# Side-chain replacements in a minibinder directed at TsaB

The binder covers a largely helical surface of TsaB, the dimerization subunit of the tRNA threonylcarbamoyltransferase complex, from Micrococcales. Small, aliphatic and aromatic side chains lie there among polar and charged ones.

Target sequence: MSQIFLALDTSATASAAILRDEQIVAHRATDSQRNHSEVLAGFITRVLTDAGLDPTAPQGLDGLFVGVGPGPFTGLRAGIVTAQTLAHTWDIPAHGVLSLDGLAHRVAPEALRSGVDEFIVATDARRKEVYWAHYDNIGGQPQRLHGPFVTAPSEVTELPVYGAGAGLYPQHLYGMTNFTDAVPDAADIAAYGALVLRRGQALLPVEPQYLRGHDAQIPKQLRK

Starting binder, 64 residues in three helices: MISLEELKENLKEFVEDLPDDSEFAKGLKKDFSKNKNSSGEKMAEIFIKYLIIYNLEKFKKIIQ

Predicted structure:
């Protein structure tokens, strides 16, 4: 029997996806950073229906993945609370996935083709800051070496940058072509989360990763 | 898995902070207010109504 997962991310914009084995078979996303809860609710019913599942009682759903950020407080909570509610109500496992790690997984093949052995993923943290993390890319399989952080763009390690943070701050960040508008997406969350589970590795609790103002200081030895 | 008590508190905080700018948000806030002293199970049931049932009912009206 196929394994079937529902994935959600609201760390930047809202998205939902159904992963059947290793393939995304339904996906909905918006560019908007508003009305995350209402938009996400519609996306969930649609992707379940498109995948042939009953939204009121989705038989055969093996679990949930949800992006746990980092991301703006209010939007991030929409996905987290939804995942917590669905996991309880449907009595299925739920797993947190760092949203930046999902995006890193998406960009790693192109980074490999470009000869990029270490890279940054960066997204908008508002208030002239970015959420970011530093990855190696051995064999196109990225591992997070440092982060996640929230800092001004000028504090980001000088490496190739993937993600919407680069598009917002081109004067500070070396944005890689075709990825300067990229944000985490439920499809990334699903693909990476399922890979981690297949490797027998643990994912995160379904709890938000809040960074603003506390633990996002970059040690001086990590700057350049 | 978080406890029902934690889920109840998370839901209450989330719904209180939700902008009141759509029929979805207005309905959810109203039902949470009417049930503010109810169990975590009741709060989850209300939230599920808006996540799933509300959208299915609107869809049926459109295709009828």
């Amino acid at each position: 029997m196929s394994q079937i997962f529902l994935a959600l991310d609201t760390s930047a914009t809202a998205s939902a996806a159904i992963l059947r084995d290793e393939q995304i078979v339904a996906h909905r996303a918006t560019d908007s950073q508003r009305n995350h809860s209402e938009v996400l609710a519609g996306f969930i019913t649609r992707v379940l229906t498109d995948a042939g599942l009953d939204p009121t009682a989705p038989q055969g759903l093996d679990g949930l993945f949800v992006g746990v950020g980092p991301g703006p407080f209010t939007g991030l909570r929409a996905g987290i609370v939804t995942a917590q509610t669905l996991a309880h109500t449907w009595d299925i496992p739920a797993h947190g996935v760092l949203s930046l790690d999902g995006l890193a997984h998406r960009v790693a093949p192109e980074a490999l083709r470009s000869g990029v052995d270490e890279f940054i993923v960066a997204t908008d943290a508002r208030r002239k800051e970015v959420y970011w993390a530093h990855y190696d890319n051995i064999g196109g399989q990225p591992q997070r070496l440092h982060g996640p952080f929230v800092t001004a763009p000028s504090e980001v390690t000088e490496l190739p940058v993937y993600g919407a943070g680069a598009g917002l701050y081109p004067q500070h960040l070396y944005g890689m072509t075709n990825f300067t508008d990229a944000v985490p997406d439920a499809a990334d969350i699903a693909a990476y989360g399922a890979l981690v589970l297949r490797r027998g590795q643990a994912l995160l609790p379904v709890e938000p990763q809040y960074l603003r103002g506390h633990d996002a200081q970059i040690p001086k030895q990590l700057r350049k | 898995m978080i406890s029902l008590e934690e889920l109840k508190e998370n839901l209450k905080e989330f719904v209180e902070d939700l902008p009141d700018d759509s029929e979805f948000a207005k309905g959810l806030k109203k039902d949470f207010s009417k049930n503010k002293n109810s169990s975590g199970e009741k709060m989850a049931e209300i939230f599920i109504k808006y996540l799933i049932i509300y959208n299915l009912e609107k869809f049926k009206k459109i295709i009828q």

All structures and outcomes are computed, and none is confirmed by experiment. Each candidate is compared with the parent sequence, the best design so far, and its replacements are carried forward only where stated. Replaced residues belong to the binder, and the residues they contact belong to the target.

1. Leu4Gln/Phe47Leu/Ile48Gln alters residues that touch, respectively, His88, Val81 and Thr85, and Thr85 and Thr89. Much weaker binding is computed. Gln4 only grazes His88, Leu47 loses Val81 and Gln48 loses Thr85, suggesting that the three together thin the nonpolar cover of this target helix.

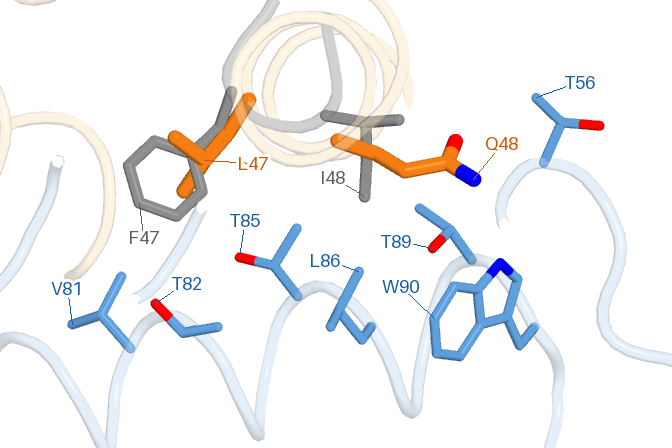
Ile48Gln/Phe47Leu is shown near target Val81, Thr85 and Thr89, with old side chains gray, new ones orange and target residues blue. Each close-up shows one of several predicted models, with close polar atoms joined by dashes; the discussion ignores those that don't recur across predictions.

2. Ile48Tyr/Leu51Ile changes the third helix, where Ile48 meets Thr85 and Thr89, and Leu51 meets Ala41, Thr82 and Leu86. Once both replacements are present, predicted affinity is higher, and this becomes the parent sequence. Tyr48 lies against Leu86, Thr89 and Trp90 and hydrogen-bonds to Trp90 and the Thr56 backbone, while Ile51 keeps only Ala41. A ring with a polar tip plausibly suits this mixed site, although neither replacement is tested alone.

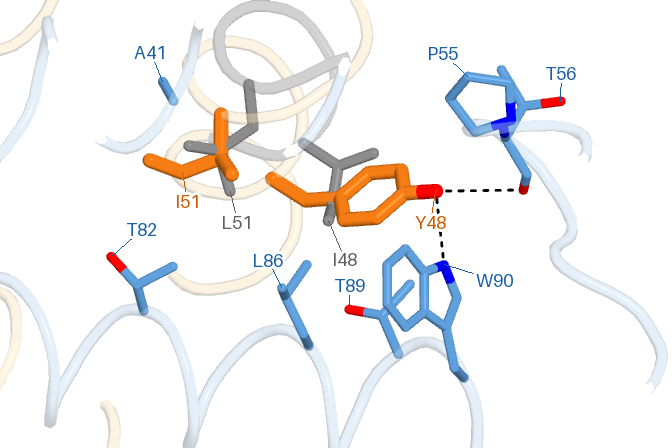
Ile48Tyr/Leu51Ile is shown with target Ala41, Thr56, Leu86 and Trp90.

3. Leu11Gln/Phe24Leu/Phe59Tyr replaces Leu11, on Val81; Phe24, on Ser37 and Glu38; and Phe59, on Thr45, Arg46 and Thr49. The prediction is greatly weakened binding. Gln11 trades Val81 for a hydrogen bond to Thr85, Leu24 keeps only Glu38, and Tyr59 only Arg46. The new bond probably cannot repay the lost packing.

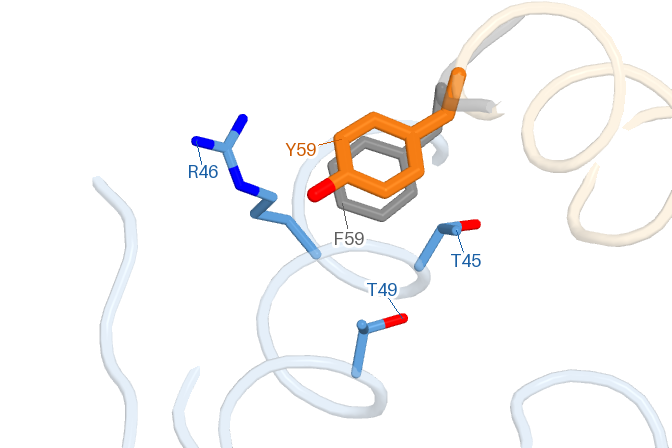
Phe59Tyr is shown with target Thr45, Arg46 and Thr49.

4. Ile2Val/Glu16Arg shortens a residue touching Gln84 and reverses the charge of one with no stable partner. The variant is expected to bind on par with the parent sequence. Val2 still reaches Gln84 and Arg16 remains unengaged, so the interface appears little changed.

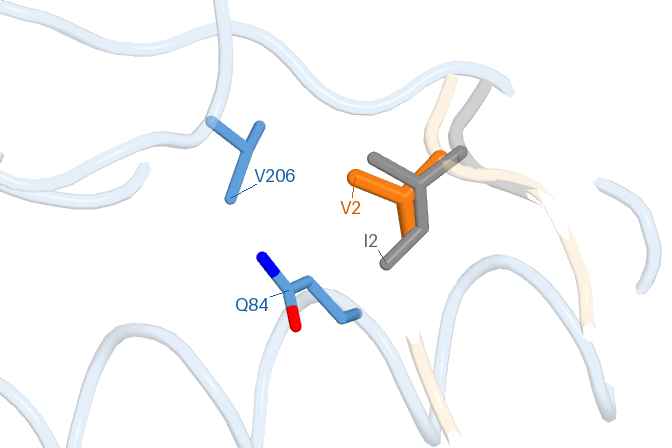
Ile2Val is shown with target Gln84 and Val206.

5. Met1His/Asp17Gln/Phe59Leu involves Met1, on Ala87; Asp17, salt-bridged to Arg77; and Phe59, on Thr45, Arg46 and Thr49. For this candidate, modelled binding is about steady. His1 hydrogen-bonds to the backbones of Ala87 and Ile92, Gln17 loses the bridge, and Leu59 loses Thr45. Binder Glu13 now pairs with Arg77, which may compensate.

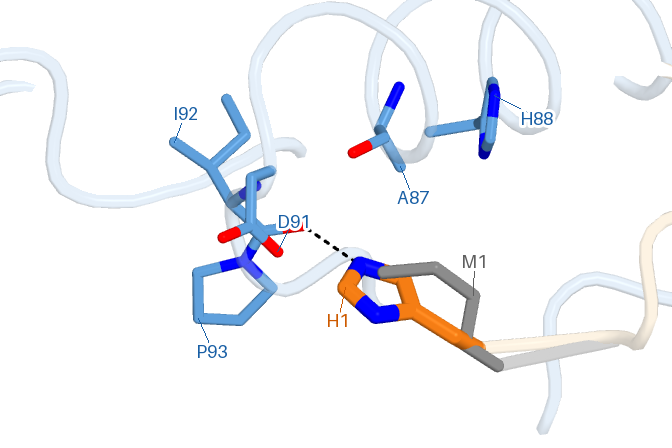
Met1His is shown with target Ala87, Asp91 and Ile92.

6. Asp17Asn/Tyr48Trp/Phe59Ile replaces the acid paired with Arg77, the tyrosine bonded to Thr56 and Trp90, and the ring beside Arg46. When introduced, the set has little effect on predicted binding. Asn17 and Ile59 disengage, and Trp48 rests on Thr56 and Thr89 without hydrogen bonds. Binder Glu13 again bridges to Arg77, but the contacts do not fully explain this tolerance.

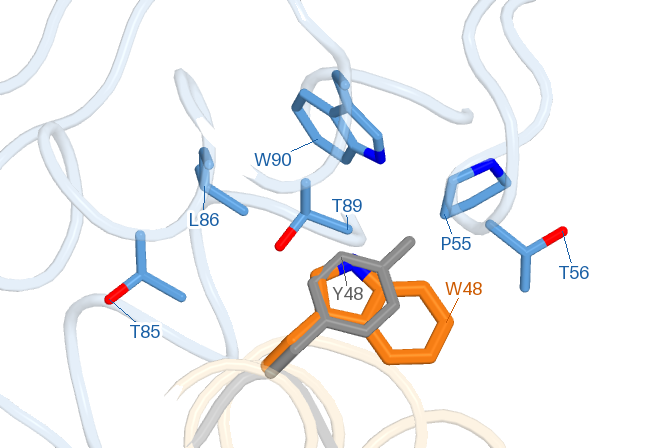
Tyr48Trp is shown with target Thr56, Thr89 and Trp90.

7. Phe24Leu/Phe47Met/Tyr48Phe changes three rings: Phe24 on Ser37 and Glu38, Phe47 on Val81, Thr82 and Thr85, and Tyr48 by Trp90. Essentially unaltered binding is computed. Leu24 keeps only Glu38 and Met47 only Thr85, while Phe48 covers Thr56, Leu86, Thr89 and Trp90. The ring at position 48 may therefore matter more than its hydroxyl.

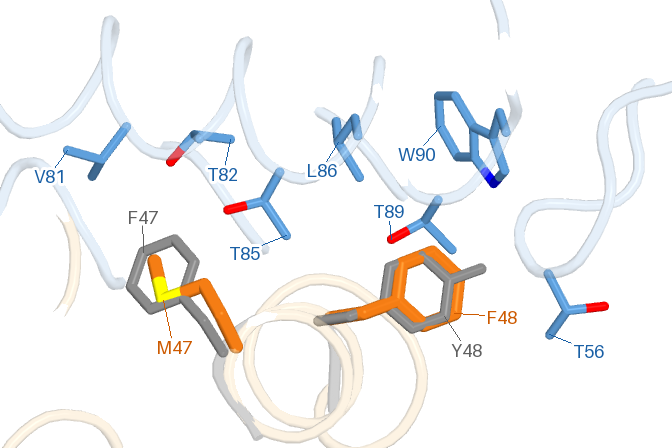
Tyr48Phe/Phe47Met is shown with target Val81, Thr85 and Trp90.

8. Phe24Met/Tyr48Phe/Phe59Met revisits the rings beside Ser37, Trp90 and Arg46, respectively. With these in the sequence, predicted affinity is about unchanged. Met24 retains Glu38, Met59 retains Thr45 and Arg46, and Phe48 again fills its site without hydrogen bonds, so nonpolar contact seems sufficient.

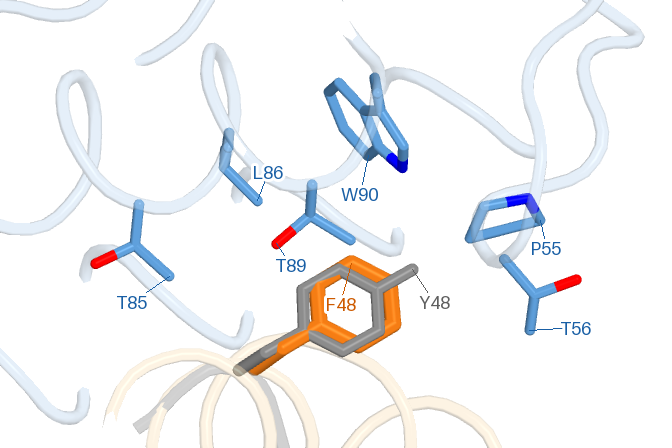
Tyr48Phe is shown with target Thr56, Leu86, Thr89 and Trp90.

9. Leu7Lys/Ile53Phe/Phe59Trp replaces Leu7, on Gln84 and His88; Ile53, which grazes Thr56; and Phe59, centred on Arg46. Binding is predicted to fall far below that of the parent sequence. Phe53 reaches Thr56, but Lys7 and Trp59 find no lasting partner, and binder Ile2 and Asn10 lose Gln84. A charge at position 7 may unseat the binder's amino-terminal end.

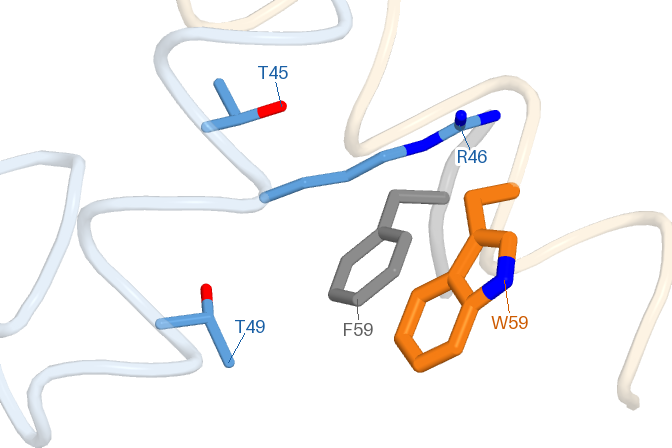
Phe59Trp is shown with target Thr45, Arg46 and Thr49.

10. Ile52Phe/Asn55Met/Phe59Leu alters Ile52, against target Pro55, Thr56, Leu86 and Trp90; Asn55, on Ala41 and Gly42; and Phe59, beside Arg46. This variant is expected to bind much more weakly. Phe52 keeps only Thr56, Met55 meets Ala41 and Thr45, and Leu59 keeps Thr45. Since Phe59Leu is tolerated in candidate 5, a poorly fitting ring at position 52 is a plausible cause, though Met55 may contribute.

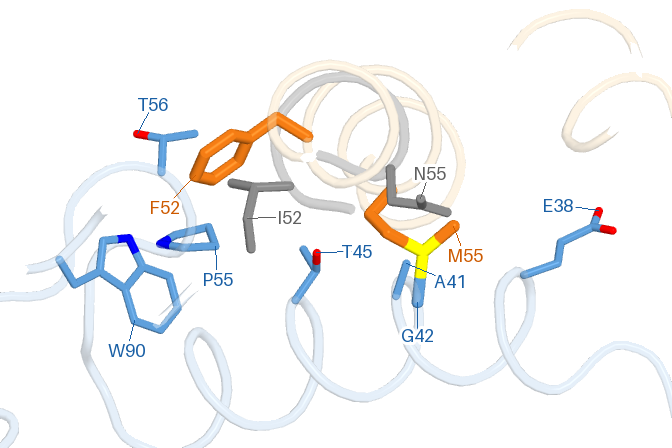
Ile52Phe/Asn55Met is shown with target Ala41, Thr45, Thr56 and Trp90.

11. Met1Gly/Phe59Trp removes the side chain on Ala87 and enlarges the one on Thr45, Arg46 and Thr49. For this pair, predicted binding holds roughly steady. Gly1 makes no persistent contact and Trp59 only skims Arg46 and Thr49. Both old contacts seem dispensable, which points to the other two replacements in candidate 9.

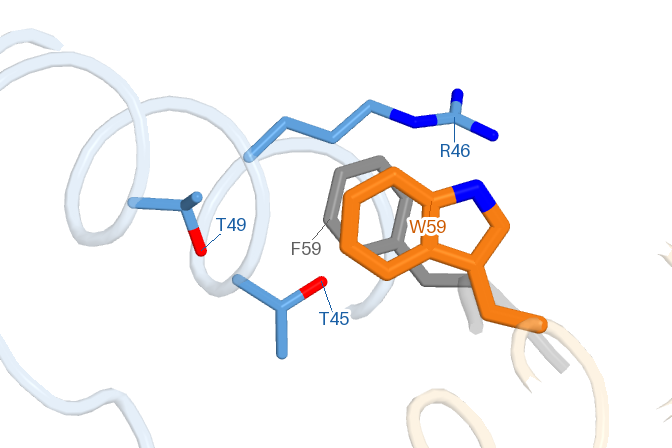
Phe59Trp is shown beside target Thr45, Arg46 and Thr49.

12. Tyr48Gln/Ile52Tyr changes two residues that share Thr56, Leu86 and Trp90. Introduced together, they severely impair modelled binding. Gln48 engages only Thr89, to which it hydrogen-bonds, and Tyr52 touches Thr56 and Trp90. Neither reaches Leu86, so poorer cover of this hydrophobic patch is the likely reason.

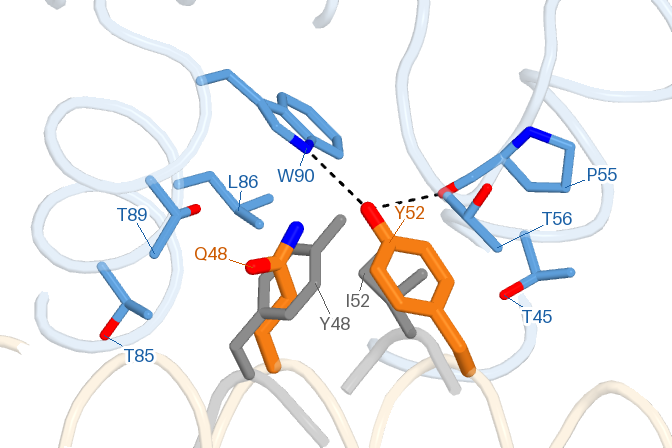
Tyr48Gln/Ile52Tyr is shown with target Thr56, Leu86, Thr89 and Trp90.

13. Phe24Tyr/Asn55Pro/Phe59Arg replaces Phe24, on Ser37 and Glu38; Asn55, on Ala41 and Gly42; and Phe59, on Thr45, Arg46 and Thr49. Tighter binding is computed, and this becomes the parent sequence. Tyr24 keeps its packing and hydrogen-bonds to Ser37, binder Pro55 rests on Ala41, and Arg59 hydrogen-bonds to Thr45. The new bonds may outweigh repulsion between Arg59 and target Arg46, but the three contributions cannot be separated.

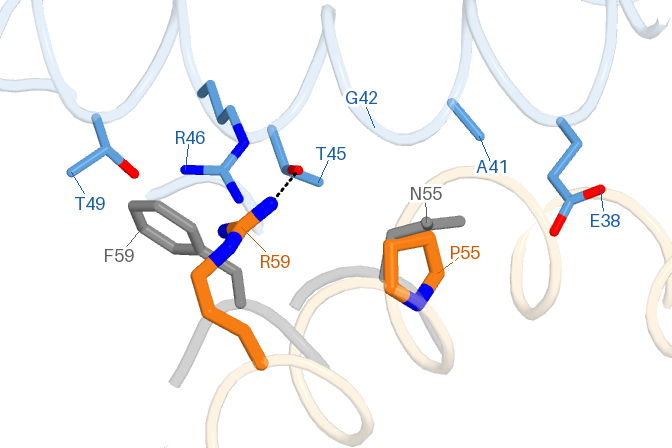
Phe59Arg/Asn55Pro is shown with target Ala41, Thr45 and Arg46.

14. Asp17Ile/Asp21Ser/Ile51Val alters Asp17, now bridged to Arg77 and Arg223; Asp21, which brushes Asn35; and Ile51, now on Thr82, Thr85 and Leu86. Once these are in place, expected affinity is about the same. Ile17 meets Phe73, Thr74 and Pro219, Ser21 still brushes Asn35, and Val51 touches Ala41, Thr82 and Leu86. New packing and a bridge from binder Glu13 to Arg77 may offset the lost ion pairs.

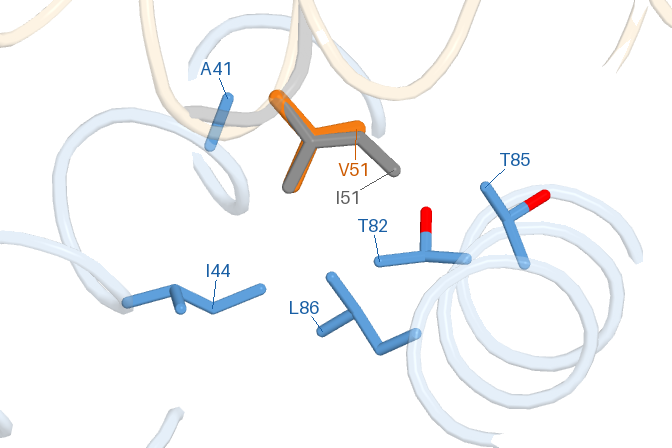
Ile51Val is shown with target Ala41, Thr82 and Leu86.

15. Phe14Leu/Glu41Gln replaces a ring on Ser37, Arg77, Ala78 and Val81, and an acid hydrogen-bonded to His88. The prediction is binding comparable to that of the parent sequence. Leu14 gives up only Ser37 and Gln41 keeps the bond, so neither the ring nor the charge appears essential.

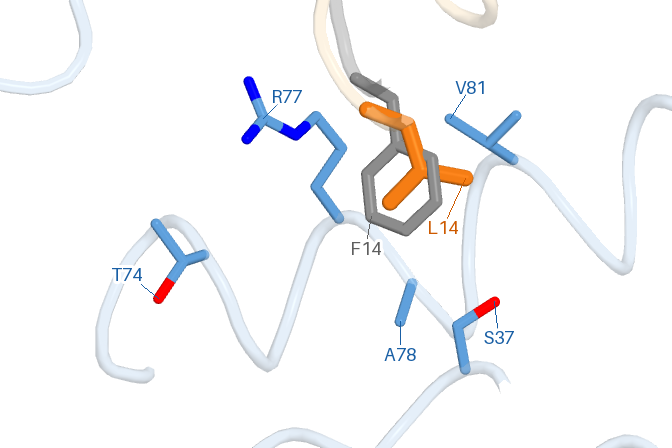
Phe14Leu is shown with target Ser37, Arg77, Ala78 and Val81.

16. Phe14Tyr/Asp17Arg/Ile52Lys changes that same ring, the acid paired with Arg77 and Arg223, and Ile52, now on Thr45, Thr56, Leu86 and Trp90. The variant is expected to show far weaker binding. The binder shifts on the target: Tyr14 gains a hydrogen bond to Ser37, but Arg17 approaches the like-charged Arg77 and Lys52 keeps only Thr56. Repulsion and lost hydrophobic contact probably both contribute.

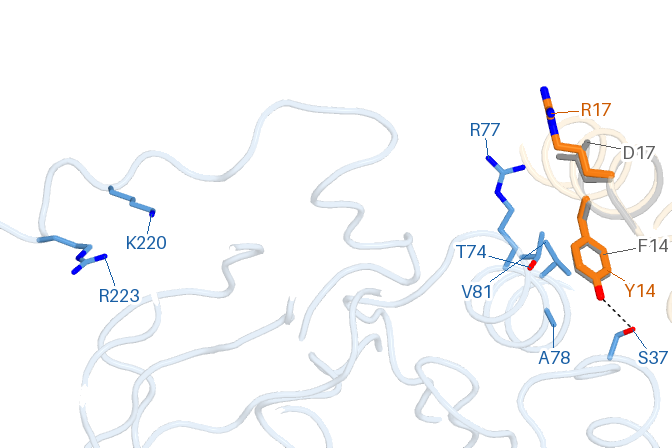
Phe14Tyr/Asp17Arg is shown with target Ser37, Arg77 and Arg223.

The best design by prediction is candidate 13, which carries Phe24Tyr/Ile48Tyr/Leu51Ile/Asn55Pro/Phe59Arg relative to the start.

Final sequence: MISLEELKENLKEFVEDLPDDSEYAKGLKKDFSKNKNSSGEKMAEIFYKYIIIYPLEKRKKIIQ

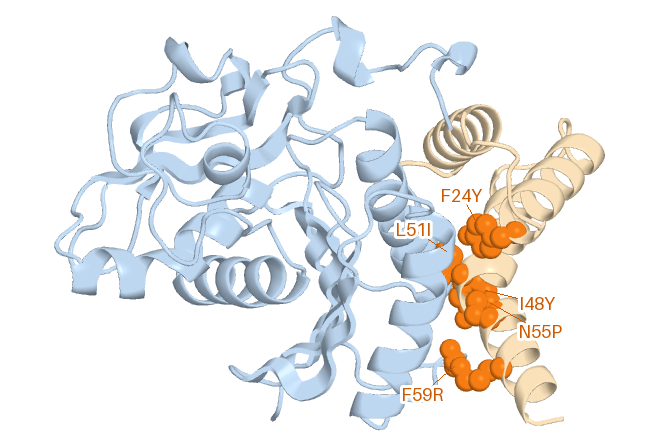
The final complex is shown with the target pale blue, the binder pale orange and side chains that differ from the start as orange spheres.

The predictions favor nonpolar cover of the target helix from Ala78 to Trp90, supplied by binder positions 7, 11, 14, 47, 48, 51 and 52. They favor leucine at 7 and 11, an aromatic ring at 48 and isoleucine at 52, while accepting phenylalanine or leucine at 14, phenylalanine or methionine at 47, and isoleucine or valine at 51. At the rim, they favor binder Tyr24 and Arg59, hydrogen-bonded to target Ser37 and Thr45, together with proline at binder position 55. Positions 1, 17 and 59 tolerate varied side chains.

Because the replacements come in groups, individual blame remains an inference. The predictions nonetheless argue against glutamine at 11 or 48, lysine at 7 or 52, a bulky ring at 52, and a positive charge at 17 facing target Arg77.